# Side-chain swaps in a minibinder against a Pseudomonas DUF3077 protein

The target was a DUF3077 domain-containing protein from Pseudomonas.

Target sequence: MTRRPVATTRAHPFGPSAGPALFTVNPSVPIHDALELASNMLRCVHELVITISDGDTNGQEIFAVQYLTEMAKALVEAAAEGVWDEERAQ

Starting binder sequence: MIARQLENLAEVIERAERYLEEEEDPDEESLSALIATLEAAMMLIKVLFAVEDYTEEERREYERLRRQAEEVLAALKAKLREVQERERRRRRR

Predicted starting complex, target first:
């Protein structure tokens, strides 16, 4: 069985879109953990999108979509950066 | 996780296509949500193909869905621009 080095996340600051970043994806998280969380967040977003597109919304669901997609994208980007760092170090 | 994300991408594409075909009065919030969701889903699956093993069938399905997603994204963004332009004109009247 082949073992590859475990890539981990790079620190990735994000949100809100205007002004200084208020959040950071922590560095040194195994990328599979980060990608699993991103996957779970996008599943939640899908359910919210159904509610929004059916028109049965009080207007708050779009903010939840925005927050969760920003977090999922930051997790994916932090994981991708970690993979790129691993490739350069090899 | 690739199989799950291919299913998720297909579902988001279908939702967006149905919205564009059936909604008579598309609104900025719905369009923005569909765009954000589709872009994030595409980003995740692209990274998964870089870090996980996959079958040839999974690769072919991804290529098919990616092309569909790009077309749907272009249509969603075009519709969003139309809606935003209409809103700007109404405010200036």
């Amino acid at each position: 069985m082949t073992r590859r080095p475990v890539a981990t996340t790079r620190a990735h600051p994000f949100g809100p879109s205007a002004g200084p970043a208020l959040f950071t994806v922590n560095p040194s998280v195994p990328i599979h953990d980060a990608l699993e969380l991103a996957s779970n967040m996008l599943r939640c977003v899908h359910e919210l999108v159904i509610t929004i597109s059916d028109g049965d919304t009080n207007g708050q669901e779009i903010f939840a979509v925005q927050y969760l997609t920003e977090m999922a994208k930051a997790l994916v980007e932090a994981a991708a950066e970690g993979v790129w760092d691993e490739e350069r170090a090899q | 996780m690739i199989a799950r994300q291919l299913e998720n991408l297909a579902e988001v594409i279908e939702r967006a296509e149905r919205y564009l075909e059936e909604e008579e009065d598309p609104d900025e919030e719905s369009l923005s949500a569909l765009i954000a969701t589709l872009e994030a889903a595409m980003m995740l699956i692209k990274v998964l193909f870089a870090v996980e093993d996959y079958t040839e069938e999974e690769r072919r399905e991804y290529e098919r869905l990616r092309r569909q997603a790009e077309e749907v994204l272009a249509a969603l963004k075009a519709k969003l621009r139309e809606v935003q332009e209409r809103e700007r004109r109404r405010r200036r009247r």

All structures and effects on binding were computed, and none was measured.

## A50R

The mutant with A to R at position 50 showed improved predicted binding. The alanine, in the binder's second helix, had made no steady contact. Arginine formed a salt bridge with target E87, probably helped by its length as well as its charge. This became the best design so far.

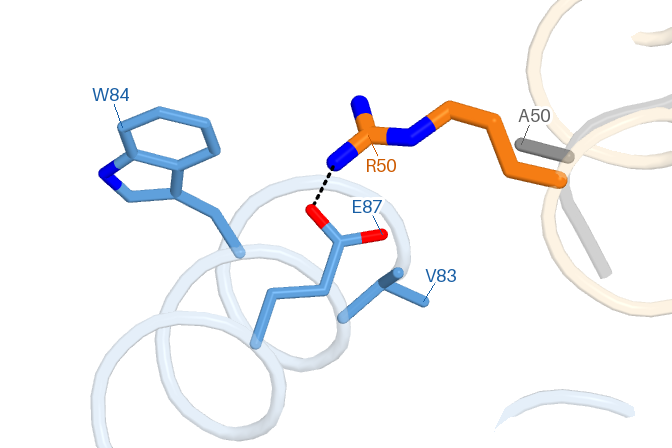
A50R near target V83, W84 and E87, with the old side chain gray, the new one orange and target residues blue. In every panel, a dashed line is a polar contact in that particular model; the text counts only contacts that most of the models share.

## L34P and R50K

The binder was changed by L to P at position 34 and R to K at position 50. A large impairment of predicted binding followed, and neither swap was kept. Lysine preserved the bridge to target E87 and touched V83. Proline lost leucine's contact with target V49, and contacts with target V45, S53 and I62 also disappeared. Distortion of the second helix by proline is the likelier cause, although it was not tested alone.

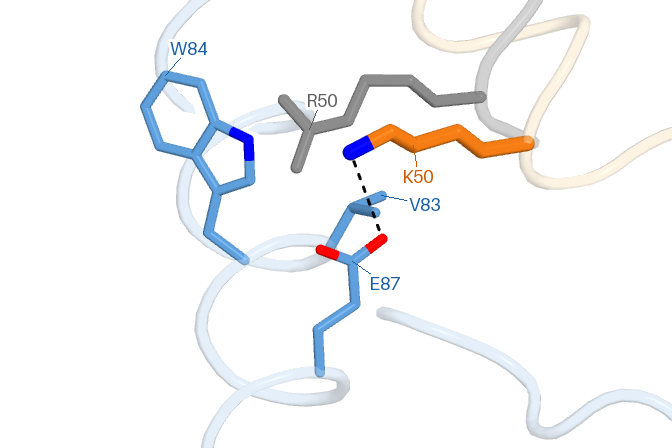
R50K near target V83, W84 and E87.

## N8D

N to D at position 8 probably made no difference to binding. In the first helix, asparagine had grazed target R43, whereas aspartate hydrogen-bonded to H46. Other contacts shifted, with those to target V49, S53 and V83 lost, which may have offset the gain. The swap was dropped.

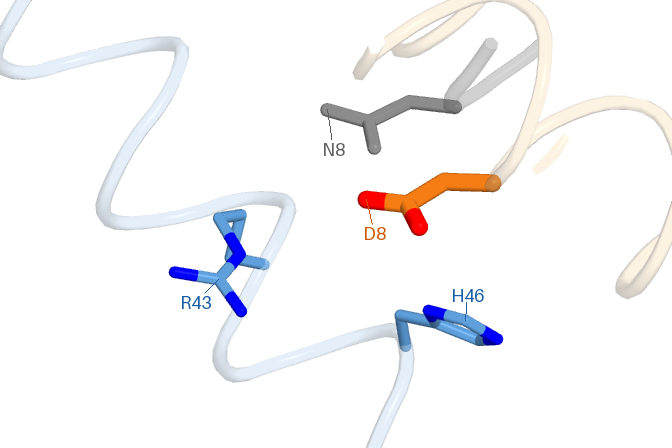
N8D near target R43 and H46.

## Y19H and L44Q

Y to H at position 19 with L to Q at position 44 was predicted to reduce affinity sharply against the best design so far. The mutant could not be placed reliably on the target and was discarded. Tyrosine had rested against target S53, and leucine against L35, S39, L42 and V76. A polar amide plausibly suited that largely hydrophobic patch poorly, but either swap could have contributed.

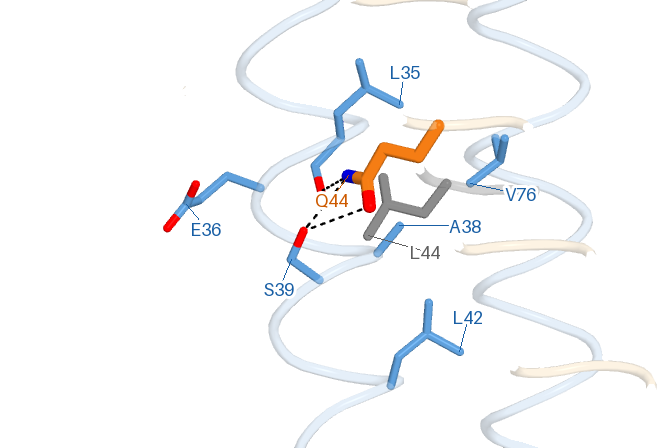
L44Q near target L35, A38, S39, L42 and V76.

## L34I and A40R

The mutant with L to I at position 34 and A to R at position 40 showed greatly reduced predicted binding. Its placement was also uncertain, and it was not kept. Leucine had touched target V49, and alanine had lain against L42 and K73. Arginine may have been crowded there or repelled by K73, though an effect of isoleucine could not be excluded.

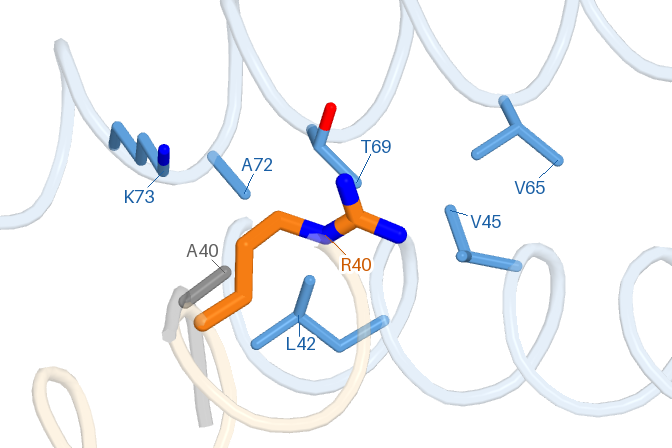
A40R, laid onto the earlier design's pose, near target L42, T69, A72 and K73.

## A40I and E71A

The binder received A to I at position 40 and E to A at position 71. Predicted binding was enhanced, and both swaps were carried forward. Isoleucine kept alanine's contacts with target L42 and K73 and added T69 and A72, suggesting room for a larger nonpolar group. Position 71, in the third helix, made no steady contact in either form. Elsewhere, binder E52 gained a hydrogen bond to target H32, while binder E39 lost a salt bridge to K73. Better filling at position 40 is a plausible explanation, but the swaps were not separated.

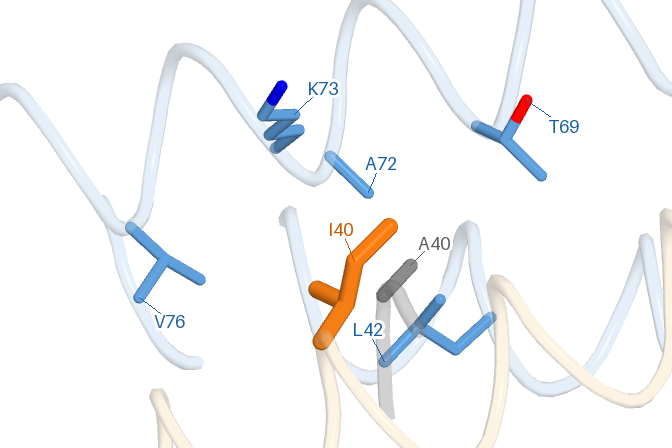
A40I near target L42, T69, A72, K73 and V76.

## R4K and A36T

R to K at position 4 with A to T at position 36 probably left binding unchanged. Lysine lost arginine's salt bridge to target E36, while threonine touched T69 as alanine had. The bridge therefore appeared dispensable. Neither swap was retained.

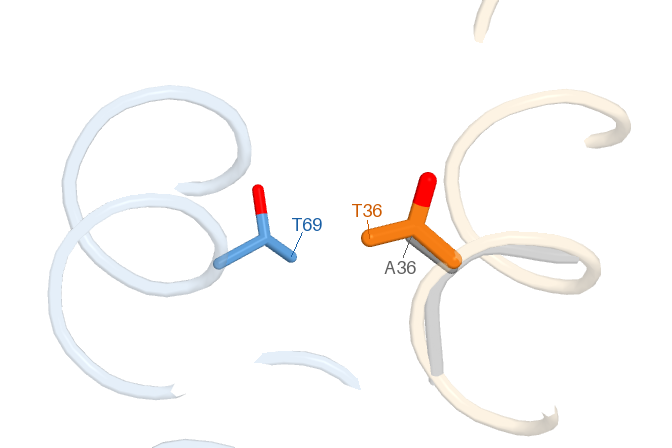
A36T near target T69.

## S30V and T37L

S to V at position 30 with T to L at position 37 was predicted to enhance affinity over the best design so far. Serine had only brushed target V49, I52 and S53, whereas valine settled against I52. Leucine extended threonine's contact with target L42 to V45 and H46. Both swaps replaced small polar groups on the second helix with nonpolar ones, probably covering this hydrophobic surface better, although their separate shares were unknown. Both were carried forward.

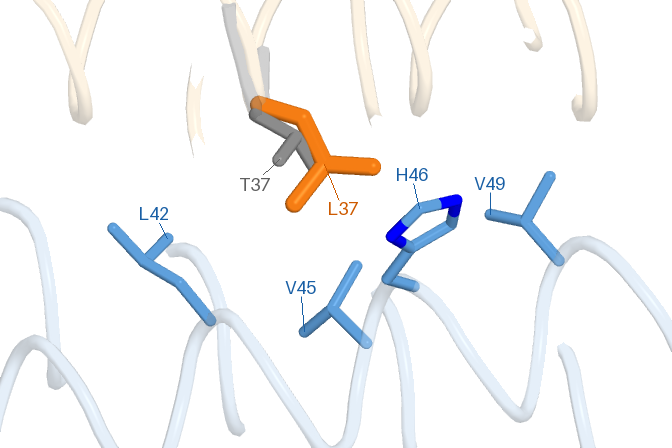
T37L near target L42, V45, H46 and V49.

## M43L

The mutant with M to L at position 43 showed essentially unchanged predicted binding and was not kept. Leucine retained methionine's contact with target V76 but lost E77, and binder I40 gained contact with V76. Either nonpolar side chain seemed adequate.

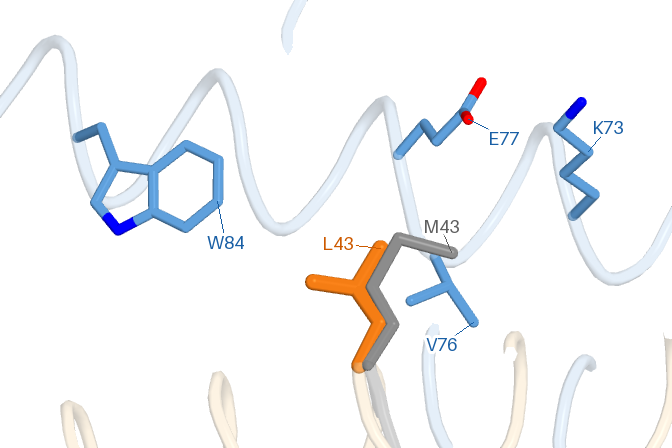
M43L near target K73, V76, E77 and W84.

## L44M

The binder was changed by L to M at position 44, with no net effect on predicted binding. Methionine met the same target residues as leucine (L35, A38, S39 and V76), consistent with a site that accepts similarly sized hydrophobic groups. Leucine was retained.

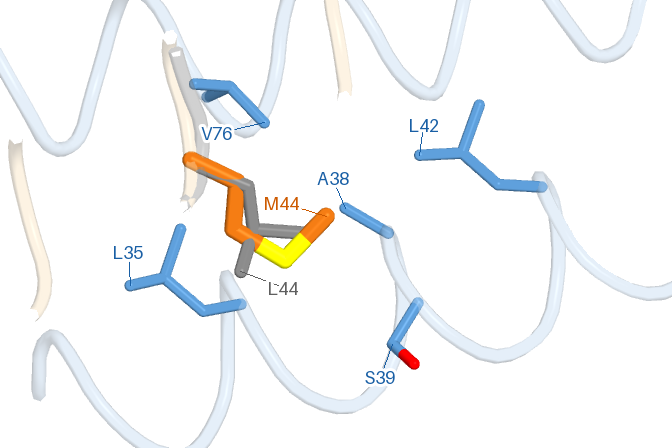
L44M near target L35, A38, S39, L42 and V76.

## E29K

E to K at position 29 probably had little effect on binding. Both side chains lay against target I62, suggesting that the contact relied on their carbon segments rather than their charge. The swap was dropped.

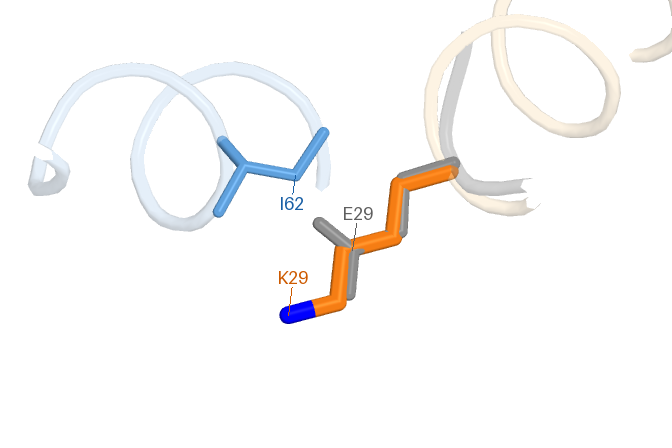
E29K near target I62.

## E11T and V47I

E to T at position 11 with V to I at position 47 was predicted to preserve the affinity of the best design so far. Threonine gave up glutamate's salt bridge to target R43 and touched H46. Isoleucine added target V76 and A79 to valine's contacts with L35 and A80. Gains and losses may have cancelled, and neither swap was kept.

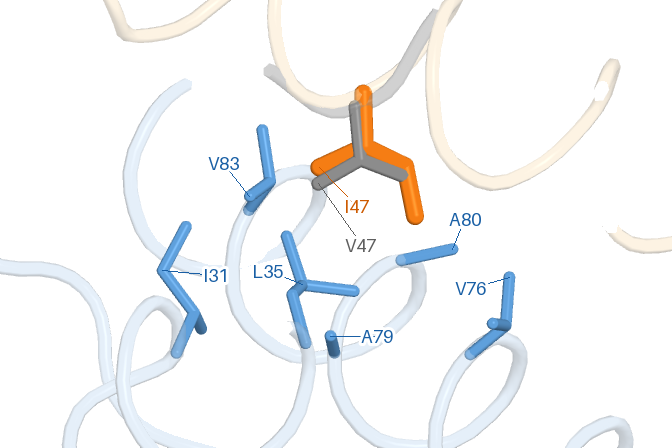
V47I near target I31, L35, V76, A79, A80 and V83.

## E11P

The mutant with E to P at position 11 showed about the same predicted binding and was not adopted. Proline lost the bridge to target R43 and only skimmed H46, suggesting that the bridge contributed little. The contacts did not explain why proline was tolerated within the first helix.

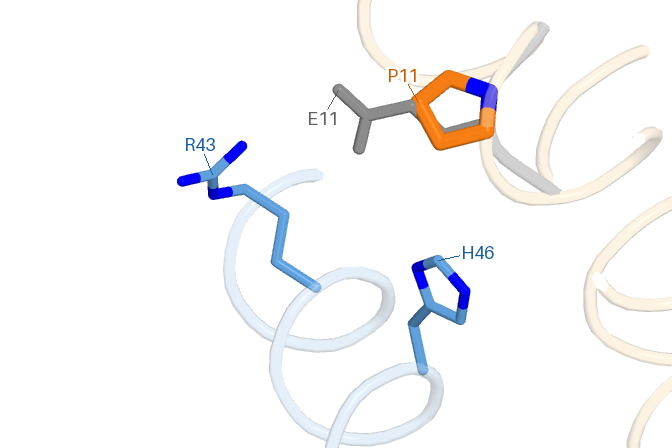
E11P near target R43 and H46.

## L37M and L44M

The binder received L to M at positions 37 and 44. No net change in predicted binding followed, and both leucines stayed. M37 held on to target V45 and H46 but lost L42, while M44 again reproduced leucine's contacts. Nonpolar bulk seemed to matter more than exact shape.

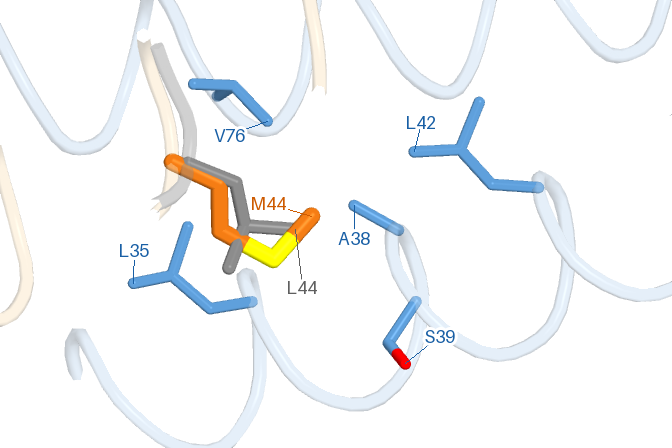
L44M near target L35, A38, S39, L42 and V76.

## R4M and L37Y

R to M at position 4 with L to Y at position 37 probably made no difference to binding. Methionine lost the bridge to target E36 and scarcely reached S39. Tyrosine kept target L42 and V45 but lost H46, which gained contact with binder E11 and a hydrogen bond from binder R15. Position 37 apparently had room for a ring. Neither swap was kept.

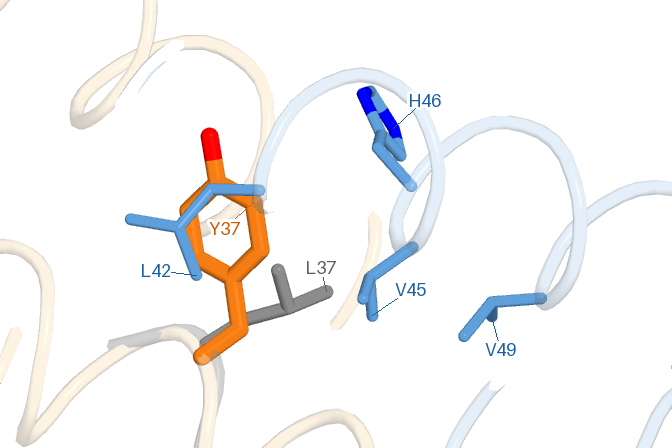
L37Y near target L42, V45, H46 and V49.

## L48A

L to A at position 48 was predicted to preserve affinity relative to the best design so far. Alanine gave up most of leucine's contact with target L35, perhaps at little cost because binder L44 and V47 also covered that residue. The swap was dropped.

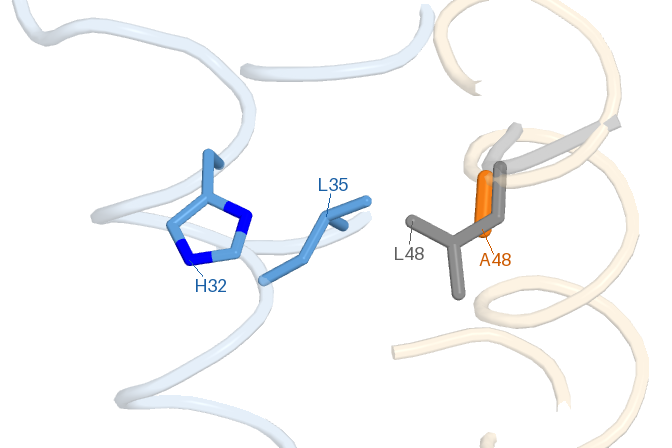
L48A near target H32 and L35.

## The final design

The best design overall carried S30V, T37L, A40I, A50R and E71A. Its modelled interface was confident, and its predicted binding was far better than that of the starting binder.

Final binder sequence: MIARQLENLAEVIERAERYLEEEEDPDEEVLSALIALLEIAMMLIKVLFRVEDYTEEERREYERLRRQAEAVLAALKAKLREVQERERRRRRR

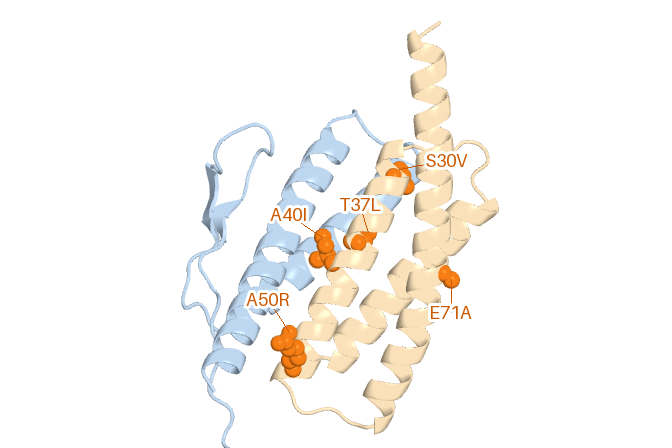
The final complex, with the target pale blue, the binder pale orange and side chains that differ from the start as orange spheres.

## What the predictions favor

The predictions favored a nonpolar face on the binder's second helix, laid along the target's helical surface. Binder V30 met target I52, L34 met V49, L37 met L42, V45 and H46, and I40 met L42, T69, A72 and K73. Binder L44 and V47 continued this face over target L35, V76 and A80. Methionine also served at positions 37 and 44, and tyrosine at 37. A long, positive side chain at position 50, paired with target E87, gave the only improvement traced to a single swap.

The salt bridges from binder positions 4 and 11, the charge at 29 and the bulk at 48 appeared less important. Proline at 34, arginine at 40 and glutamine at 44 seem best avoided, although each was tested only alongside another swap.